Q: Two sequences first, each numbered from 1 along its own chain. The target is the NifU N-terminal domain-containing protein of the NIF system for FeS cluster assembly, from unclassified Pelagibacteraceae: MDLDIIKIASDTTNNKILKDYTHRSKYKNKTCGDIIEMRVNIKKNIIQDIGYQTKSCVYCQASASLISHKLIKKSKNKVNYLLKNLIDYFENEIKPLPKNLNKFNKLFNKKNISRKNCVLMPLIALKKLSIDE
The binder is a nanobody, and this version is the current lead at the outset: QVQLQESGGGLVQPGGSLRLSCAASGDVSSIEILGWYRQSPGKQRELVATIMSSGDTEHVYSVKGRFTISRENAKNAWYLQMNSLKPEDTGVYYCHAFIRGSTFSWGQGTQVTVSS

Co-folded model of the target and the binder:
């Protein structure tokens, strides 16, 4: 187990029940039964807060922790940017992640490819929120 | 829920040894990863070593060869054997459990002081 993954996952600041939300989704991985729920509060095109709740592996929890920190207090337009760059990463391994996403390199690298379904769970839940509609 | 209680800290001279213990109670079988963290004065809490439910261990470079994490399943206890202690190892040591279902449990910490 990479110690950096455990360190990232242990930041549970946004692992919480967000009661005041505008968007909510759940995603269940049918293979292993892991689940994640994401709730987002958006006002005037700014993401005010994110809360996630999950019963999942440490890779999923690390991913959810990083994603929530990246998006809180940012424009909702950042959601599509994040989805495009991170979901497509495993198909486009030739190119490194953009510099402003370099904190994701601990998760999005070749040594974690066997865990890609865990790493992607929060992004799939985020995509289902349809925030840019 | 899991409750964690650390013990075994104290004052020791450089080059000395201590063994920290982490006793767990509650839903202990749900612990997937147990780790030891430390917090030196004026610094952020840092990860020191981990042990997985599989038995696999990892140690940070600064403690490799000196510290050993282990567990004793019959007692629901985990240990950090600390040898060749240095003043830089001074701090509050916490055990920490990762449980599937988004719960991390922390102990209250035990003080380790290494001074000449």
């Amino acid at each position: 187990m990479d110690l950096d993954i455990i360190k990232i996952a242990s930041d549970t600041t946004n692992n919480k029940i967000l009661k005041d939300y505008t968007h909510r989704s759940k995603y269940k991985n049918k293979t292993c039964g892991d689940i994640i729920e994401m709730r987002v509060n958006i006002k005037k095109n700014i993401i005010q807060d994110i809360g996630y709740q999950t019963k999942s592996c440490v890779y999923c929890q690390a991913s959810a922790s990083l994603i929530s920190h990246k998006l809180i207090k940012k424009s909702k337009n950042k959601v599509n940017y994040l989805l495009k760059n991170l979901i497509d990463y495993f198909e486009n391994e030739i190119k490194p992640l953009p510099k402003n996403l370099n904190k994701f390199n601990k998760l999005f690298n070749k040594k974690n490819i066997s865990r890609k379904n865990c790493v992607l769970m929060p992004l799939i839940a985020l995509k289902k929120l349809s925030i840019d509609e | 829920q899991v409750q964690l209680q650390e013990s075994g800290g104290g004052l020791v001279q450089p080059g000395g040894s201590l063994r920290l213990s982490c006793a767990a109670s509650g839903d202990v079988s749900s612990i997937e990863i147990l780790g030891w963290y430390r917090q030196s004065p004026g610094k952020q809490r840092e990860l020191v070593a981990t042990i997985m439910s599989s038995g696999d261990t990892e140690h940070v470079y600064s403690v490799k060869g000196r510290f050993t994490i282990s567990r004793e399943n019959a007692k629901n206890a985990w240990y950090l054997q600390m040898n060749s202690l240095k003043p830089e190892d001074t701090g509050v040591y916490y055990c920490h459990a990762f449980i599937r279902g988004s719960t991390f449990s922390w102990g209250q910490g035990t003080q380790v002081t290494v001074s000449s």
What does the binding site look like?

A: NifU-type proteins act as scaffolds on which iron-sulfur clusters are built. The modelled site has a greasy side, with the target's Met1, Leu3, Ile6, Ala9 and Val58, and a polar side, with Asp34, Thr54, Lys55 and Ser56. Cys32, Cys57, Ser10, Thr12 and Gln61 lie among them. On the binder, Ile33 (CDR1), Leu47 (framework) and Thr50, Met52 and Glu58 (CDR2) cover the greasy end. CDR3 spans the rest: Phe98 on Cys57, Val58 and Gln61, Arg100 in a salt bridge with Asp34, Ser102 paired backbone to backbone with Thr54, and Phe104 on Ala9, Ser10 and Thr12. The structures and the binding outcomes here are all computed, and none of them is a laboratory result.

Q: The first candidate changes three CDR3 residues: R100Y/G101R/T103G. Arg100 holds Asp34 and touches Ser56, Gly101 only grazes the target, and Thr103 has no steady contact. What happens to affinity for the target?

A: Affinity rises, by the prediction, and this candidate becomes the current lead. Tyr100 hydrogen-bonds to Asp34 and lies on Asp34, Ser56 and Cys57. Arg101 takes over the salt bridge with Asp34, rests on Lys55 and Ser56, and pairs through its backbone with Ser56. Gly103 only brushes Gln61. Asp34 probably gains from having two partners, though the three substitutions can't be credited separately.

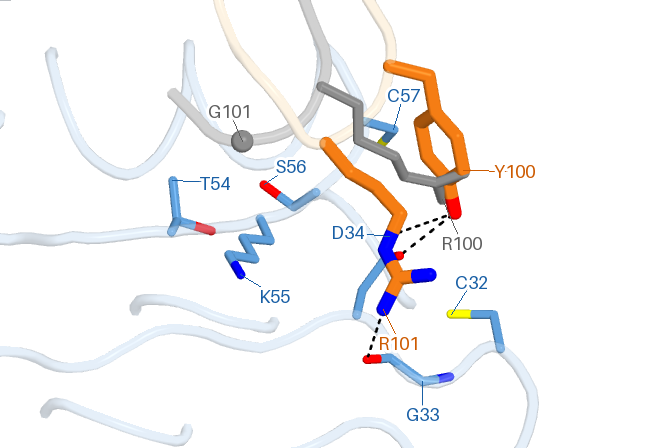
Close-up of R100Y and G101R, with the old side chains in gray, the new ones in orange and the target's residues, including Asp34, Lys55, Ser56 and Cys57, in blue. Each close-up shows one of several predicted models, with close polar atoms joined by dashes; the discussion ignores those that don't recur across predictions.

Q: Next, I33L/Y100E. Ile33 in CDR1 sits against the target's Met1, Ile6 and Val58, and Tyr100 bonds to Asp34. Does the pair help or harm binding?

A: Harms, and heavily, in the model's estimate; the current lead stays. No reliable placement of the binder emerges, so there are no new contacts to read. Glu100 would bring a negative charge toward Asp34, which is also negative, and that may contribute. Leu33 changed at the same time, so the blame can't be divided.

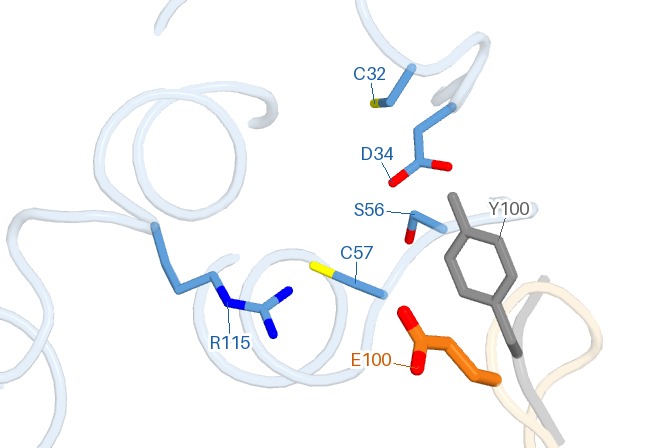
Close-up of Y100E, with the target's Cys32, Asp34, Ser56, Cys57 and Arg115.

Q: Imagine a version that differs from the current lead only by F104P, in CDR3. Phe104 lies on the target's Ala9, Ser10 and Thr12. How would its affinity compare?

A: Higher affinity than the reference is predicted, and F104P is carried forward into the current lead. Pro104 keeps Ser10 and Thr12 but gives up Ala9. Elsewhere, the binder's Glu32 now touches Cys57 and Val58 and hydrogen-bonds to the backbone of Val58, while Phe98 loses Cys57. The smaller residue may let CDR1 settle closer, an inference from those gains.

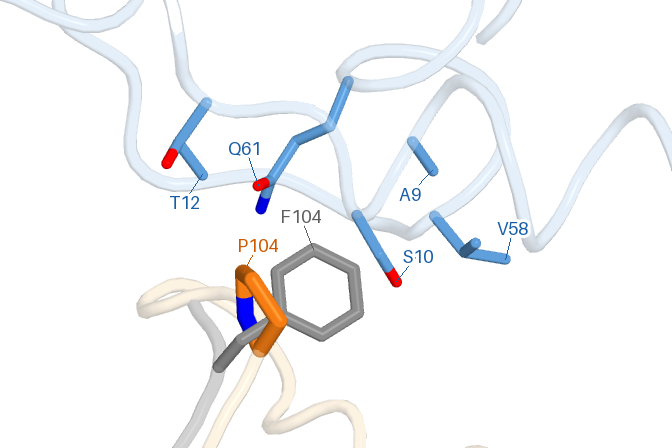
Close-up of F104P, with the target's Ala9, Ser10, Thr12, Val58 and Gln61.

Q: F98Y adds a single hydroxyl in CDR3. Phe98 is packed against the target's Ala9, Val58 and Gln61. Does the candidate gain or lose affinity?

A: It loses affinity, by a wide margin in the prediction, so the current lead keeps Phe98. Tyr98 gains a hydrogen bond to the backbone of Cys57 and touches Cys57, Val58 and Gln61, but Ala9 is lost, and so is Ile33's contact with Met1. A polar hydroxyl probably suits this largely greasy spot poorly, even with a partner.

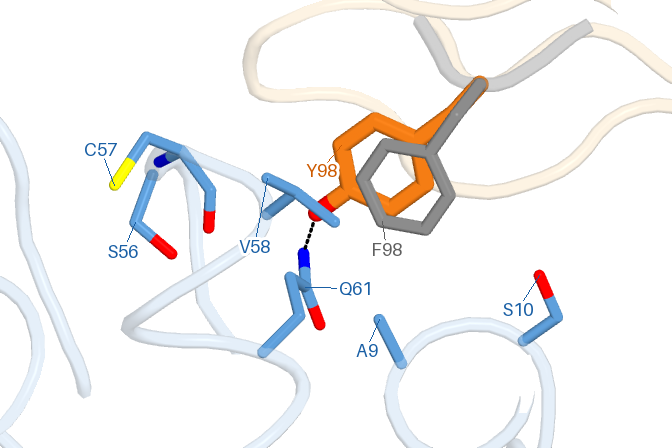
Close-up of F98Y, with the target's Ala9, Ser10, Ser56, Cys57, Val58 and Gln61.

Q: Now R101G alone. Arg101 forms the salt bridge with Asp34, hydrogen-bonds to the backbone of Cys32, lies on Lys55 and Ser56, and pairs with Ser56 through its backbone. What happens to affinity?

A: Affinity falls sharply, according to the model, and the current lead is unchanged. Gly101 keeps the backbone pairing with Ser56 and adds a backbone hydrogen bond to Gln61. What disappears is everything the side chain did, so the arginine's charge and reach appear to matter a great deal.

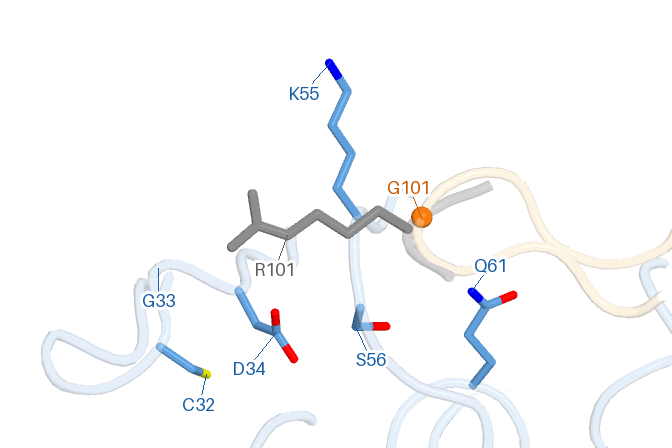
Close-up of R101G, with the target's Cys32, Gly33, Asp34, Lys55, Ser56 and Gln61.

Q: R101E/S102N/P104N changes three CDR3 positions. Arg101 holds Asp34, Ser102 barely meets Gln61, and Pro104 covers Ser10 and Thr12. Help or harm?

A: Harms, with a large predicted loss, and the current lead stands. The complex has no trustworthy pose, so its contacts can't be listed. Glu101 swaps a positive charge for a negative one near Asp34, a likely source of repulsion, but the shares of Asn102 and Asn104 are unknown.

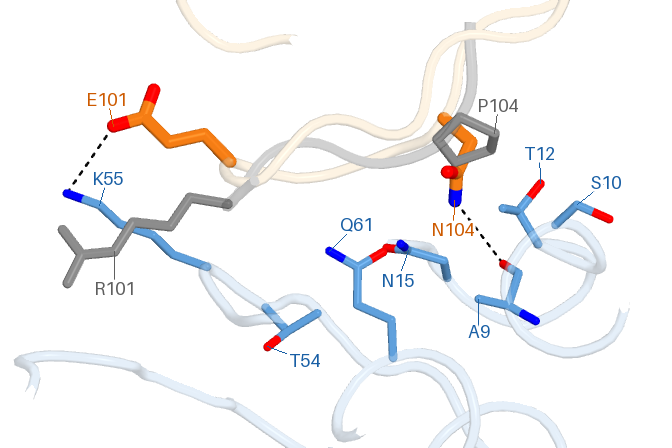
Close-up of R101E and P104N, with target residues including Ser10, Thr12, Asn15, Lys55 and Gln61.

Q: Imagine the current lead with I33S/R101N. Ile33 fills the patch of Met1, Ile6 and Val58, and Arg101 grips Asp34. How does affinity compare?

A: Much lower affinity than the reference is predicted, and nothing is carried forward. Again the modelled placement is too uncertain to read. Ser33 is small and polar where the patch is greasy, and Asn101 has no charge to offer Asp34. Either could plausibly hurt, and the pair doesn't show which does.

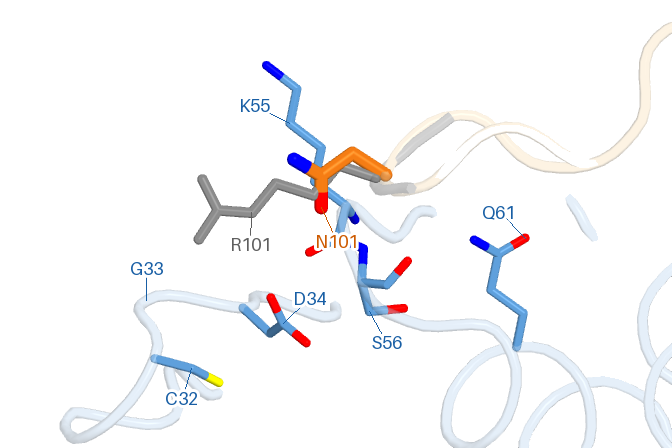
Close-up of R101N, with the target's Cys32, Gly33, Asp34, Lys55, Ser56 and Gln61.

Q: G103R puts a long, charged side chain where Gly103 merely skims the target's Gln61. Does the candidate gain or lose affinity?

A: It loses affinity, and the predicted drop is large; Gly103 stays in the current lead. Arg103 does find partners, touching Asn15 and hydrogen-bonding to both its side chain and its backbone, and the binder's His96 comes to rest on Ser10. Yet Glu32 loses all its contacts with Cys57 and Val58. The bulk of arginine probably costs more there than its new bonds return.

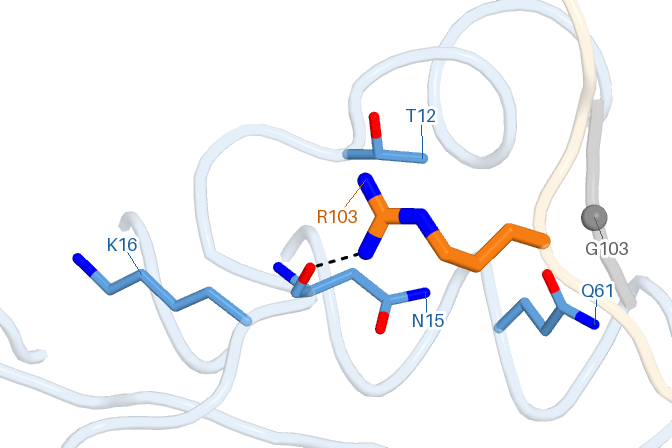
Close-up of G103R, with the target's Thr12, Asn15, Lys16 and Gln61.

Q: Next comes I33R/R101G/S102V. Ile33 packs against Met1, Ile6 and Val58, Arg101 holds Asp34, and Ser102 has only a faint contact with Gln61. What happens to affinity?

A: Affinity falls steeply in the prediction, and the current lead remains. The model can't place this binder with confidence. R101G was costly by itself, so it may well contribute here, and a charged Arg33 is a doubtful match for a greasy patch. The effect of Val102 can't be separated out.

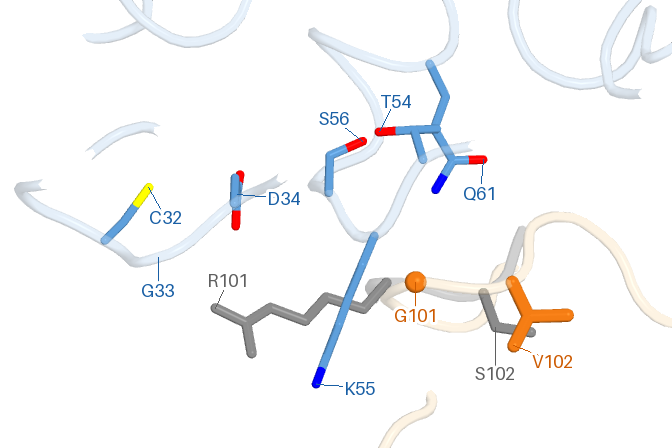
Close-up of R101G and S102V, with target residues including Asp34, Thr54, Lys55, Ser56 and Gln61.

Q: E58S is a lone CDR2 substitution. Glu58 rests on the target's Leu3. Does shortening it help or harm?

A: Neither, really: predicted binding is about the same, and the current lead keeps Glu58. Ser58 still touches Leu3. The glutamate's charge has no listed partner on the target, which probably explains why losing it costs so little.

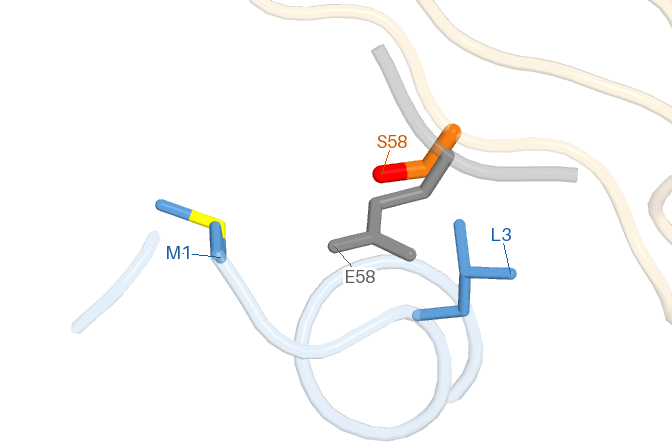
Close-up of E58S, with the target's Met1 and Leu3.

Q: Imagine I33M/P104N in the current lead. Ile33 covers Met1, Ile6 and Val58, while Pro104 lies on Ser10 and Thr12. Higher or lower affinity?

A: Far lower affinity than the reference, as modelled, so neither substitution is kept. Met33 holds Ile6 and Val58 but loses Met1. Asn104 keeps Ser10, drops Thr12 and hydrogen-bonds to the backbone of Ala9. Phe98 regains Cys57, while His96 loses its hydrogen bond to Ser10. The contact changes are mixed and don't clearly account for so large a drop.

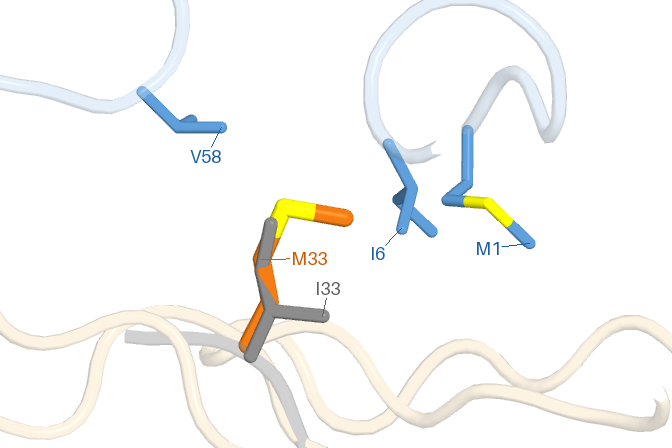
Close-up of I33M, with the target's Met1, Ile6 and Val58.

Q: I33V/H96S trims two side chains. Ile33 packs on Met1, Ile6 and Val58, and His96 in CDR3 hydrogen-bonds to Ser10. Does the candidate gain or lose affinity?

A: It gains affinity, by the prediction, and becomes the current lead. Val33 keeps all three of isoleucine's contacts, as a slightly smaller greasy side chain might. Ser96 has no steady contact with the target, so a hydrogen bond is given up. The listed contacts don't explain the gain, and neither substitution can claim it alone.

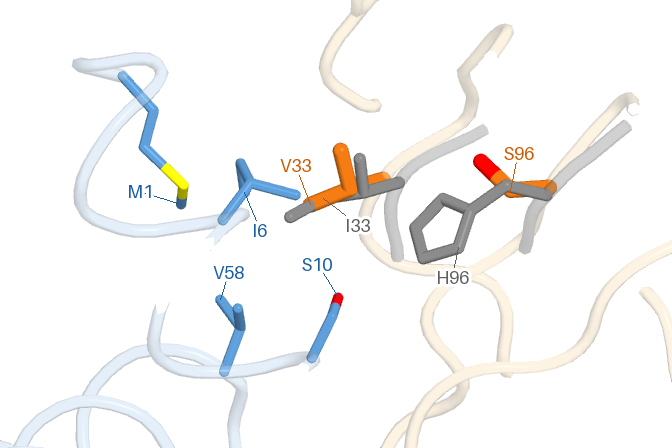
Close-up of I33V and H96S, with the target's Met1, Ile6, Ser10 and Val58.

Q: H59L swaps a CDR2 histidine that only grazes the target's Leu3 for a greasy residue. What happens to affinity?

A: Affinity holds steady in the model, and the current lead keeps His59. Leu59 meets Leu3 just as faintly as the histidine did. With so little contact before or after, the position probably has little influence.

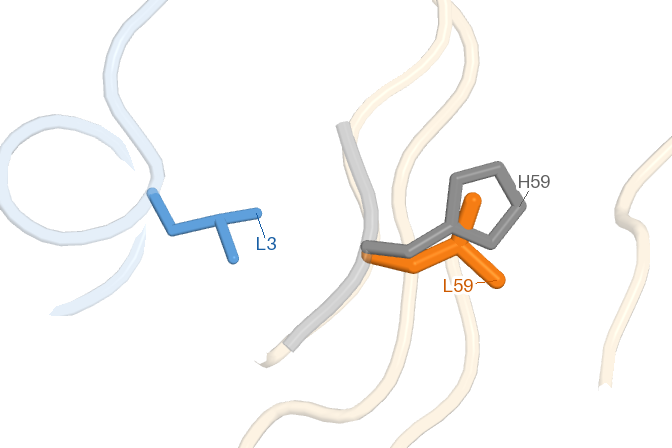
Close-up of H59L, with the target's Leu3.

Q: E32I/F98W/G103P touches both CDR1 and CDR3. Glu32 bonds to the backbone of Val58 and touches Cys57, Phe98 packs on Ala9, Val58 and Gln61, and Gly103 brushes Gln61. Help or harm?

A: Harms, with a large predicted loss, and the current lead is unchanged. The pose is too unsure for its contacts to be trusted. Ile32 can't make the side-chain hydrogen bond that glutamate made, and Trp98 is bulkier than phenylalanine. Either may matter, but the three changes can't be untangled.

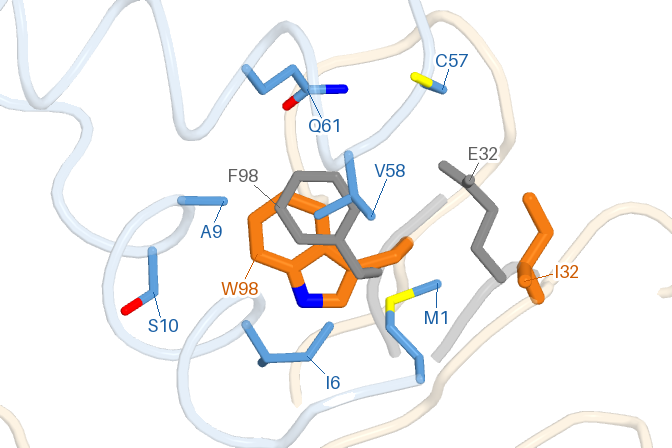
Close-up of E32I and F98W, with target residues including Ala9, Ser10, Cys57, Val58 and Gln61.

Q: Imagine the current lead with E58D/R101H. Glu58 rests on Leu3, and Arg101 holds Asp34, the backbone of Cys32, Lys55 and Ser56. How does affinity compare?

A: Much lower affinity than the reference is expected, and the current lead stands. Asp58 still touches Leu3. His101 keeps Lys55 and the backbone pairing with Ser56, but loses the salt bridge to Asp34 and the bond to Cys32, and Val33 loses Met1. The missing salt bridge is the likelier cause, though the pairing leaves some doubt.

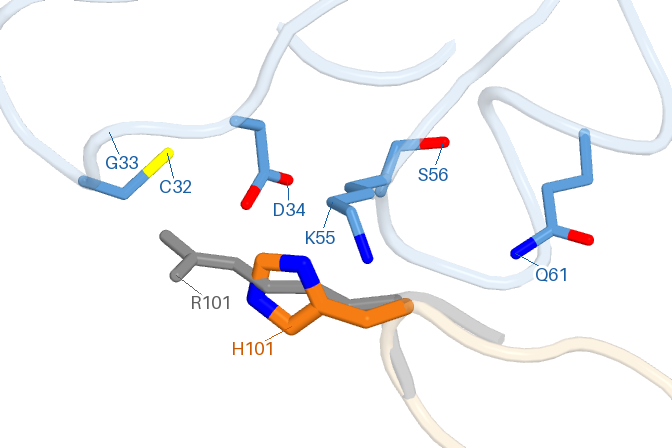
Close-up of R101H, with the target's Cys32, Gly33, Asp34, Lys55, Ser56 and Gln61.

Q: E58R/S102D/G103D brings in three charged residues. Glu58 touches Leu3, while Ser102 and Gly103 barely reach Gln61. Does the candidate gain or lose affinity?

A: It loses affinity, heavily in the prediction, so the current lead is kept. Arg58 stays on Leu3, Asp102 makes a backbone hydrogen bond to Gln61, and Asp103 hydrogen-bonds to Asn15. Tyr37 and Phe98 gain Ser10, and Leu47 gains Lys7. Against that, Glu32 loses Val58, Phe98 loses Gln61 and Pro104 loses Ser10. The disturbed core contacts may outweigh the new ones, but no single substitution can be blamed.

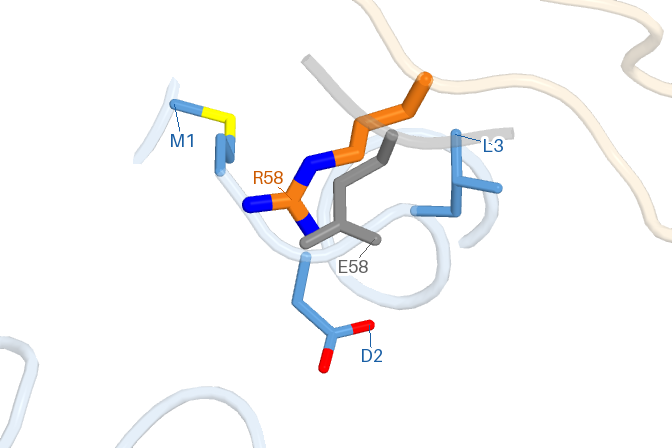
Close-up of E58R, with the target's Met1, Asp2 and Leu3.

Q: T50G/Y100W pairs a CDR2 change with a CDR3 one. Thr50 packs on Leu3 and Ile6, and Tyr100 bonds to Asp34 while covering Asp34, Ser56 and Cys57. What happens to affinity?

A: Affinity falls a long way, the model predicts, and the current lead holds. Gly50 barely meets Leu3, and Trp100 keeps only Cys57, although Met52 gains Ile6. Losing the hydrogen bond to Asp34 probably hurts, as may the bare glycine, and the two can't be separated.

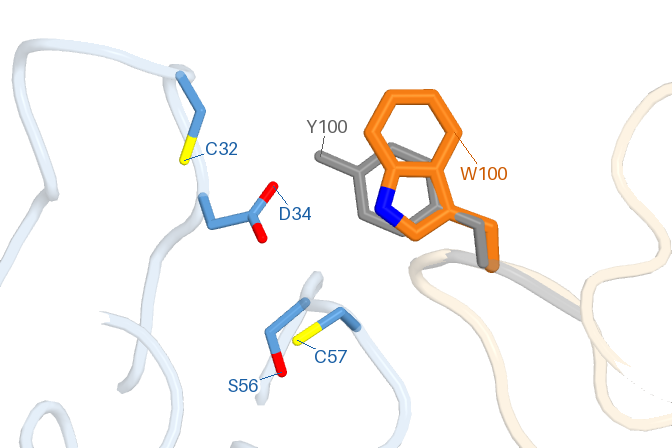
Close-up of Y100W, with the target's Cys32, Asp34, Ser56 and Cys57.

Q: Which design is best overall, then?

A: The one that gained I33V/H96S. Relative to the starting nanobody it carries I33V, H96S, R100Y, G101R, T103G and F104P, and its predicted binding is far stronger, with a confident modelled interface. Its sequence is: QVQLQESGGGLVQPGGSLRLSCAASGDVSSIEVLGWYRQSPGKQRELVATIMSSGDTEHVYSVKGRFTISRENAKNAWYLQMNSLKPEDTGVYYCSAFIYRSGPSWGQGTQVTVSS

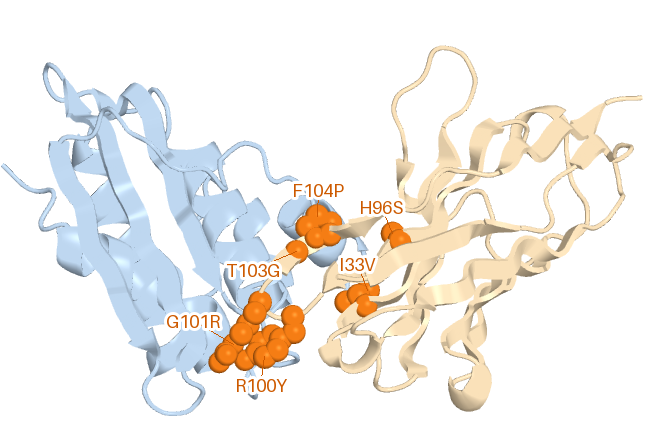
The whole complex, with the target in pale blue, the binder in pale orange and the side chains that differ from the start as orange spheres.

Q: What does this target want from a binder?

A: The predictions favor an arginine at 101 above all, reaching Asp34 and the backbone of Cys32. Glycine alone there is costly, and every other replacement sits in a losing candidate. Beside it, Tyr100 suits Asp34, Ser56 and Cys57; glutamate and tryptophan both appear in losing pairs.

The greasy patch favors Phe98, since even one added hydroxyl hurts, and a compact, branched Val or Ile at 33. Leucine, methionine, serine and arginine at 33 all fall in losing candidates, but never alone. Thr50 and Glu32 look worth keeping, on similarly shared evidence.

Position 103 favors glycine over arginine, and 104 favors proline over phenylalanine; asparagine at 104 appears only in losing combinations. Ser96 is accepted alongside Val33. Positions 58 and 59 look more forgiving, as E58S and H59L each change little. What to avoid is losing the positive charge facing Asp34, adding polarity at 98, or crowding 103, even when the newcomer finds hydrogen bonds of its own.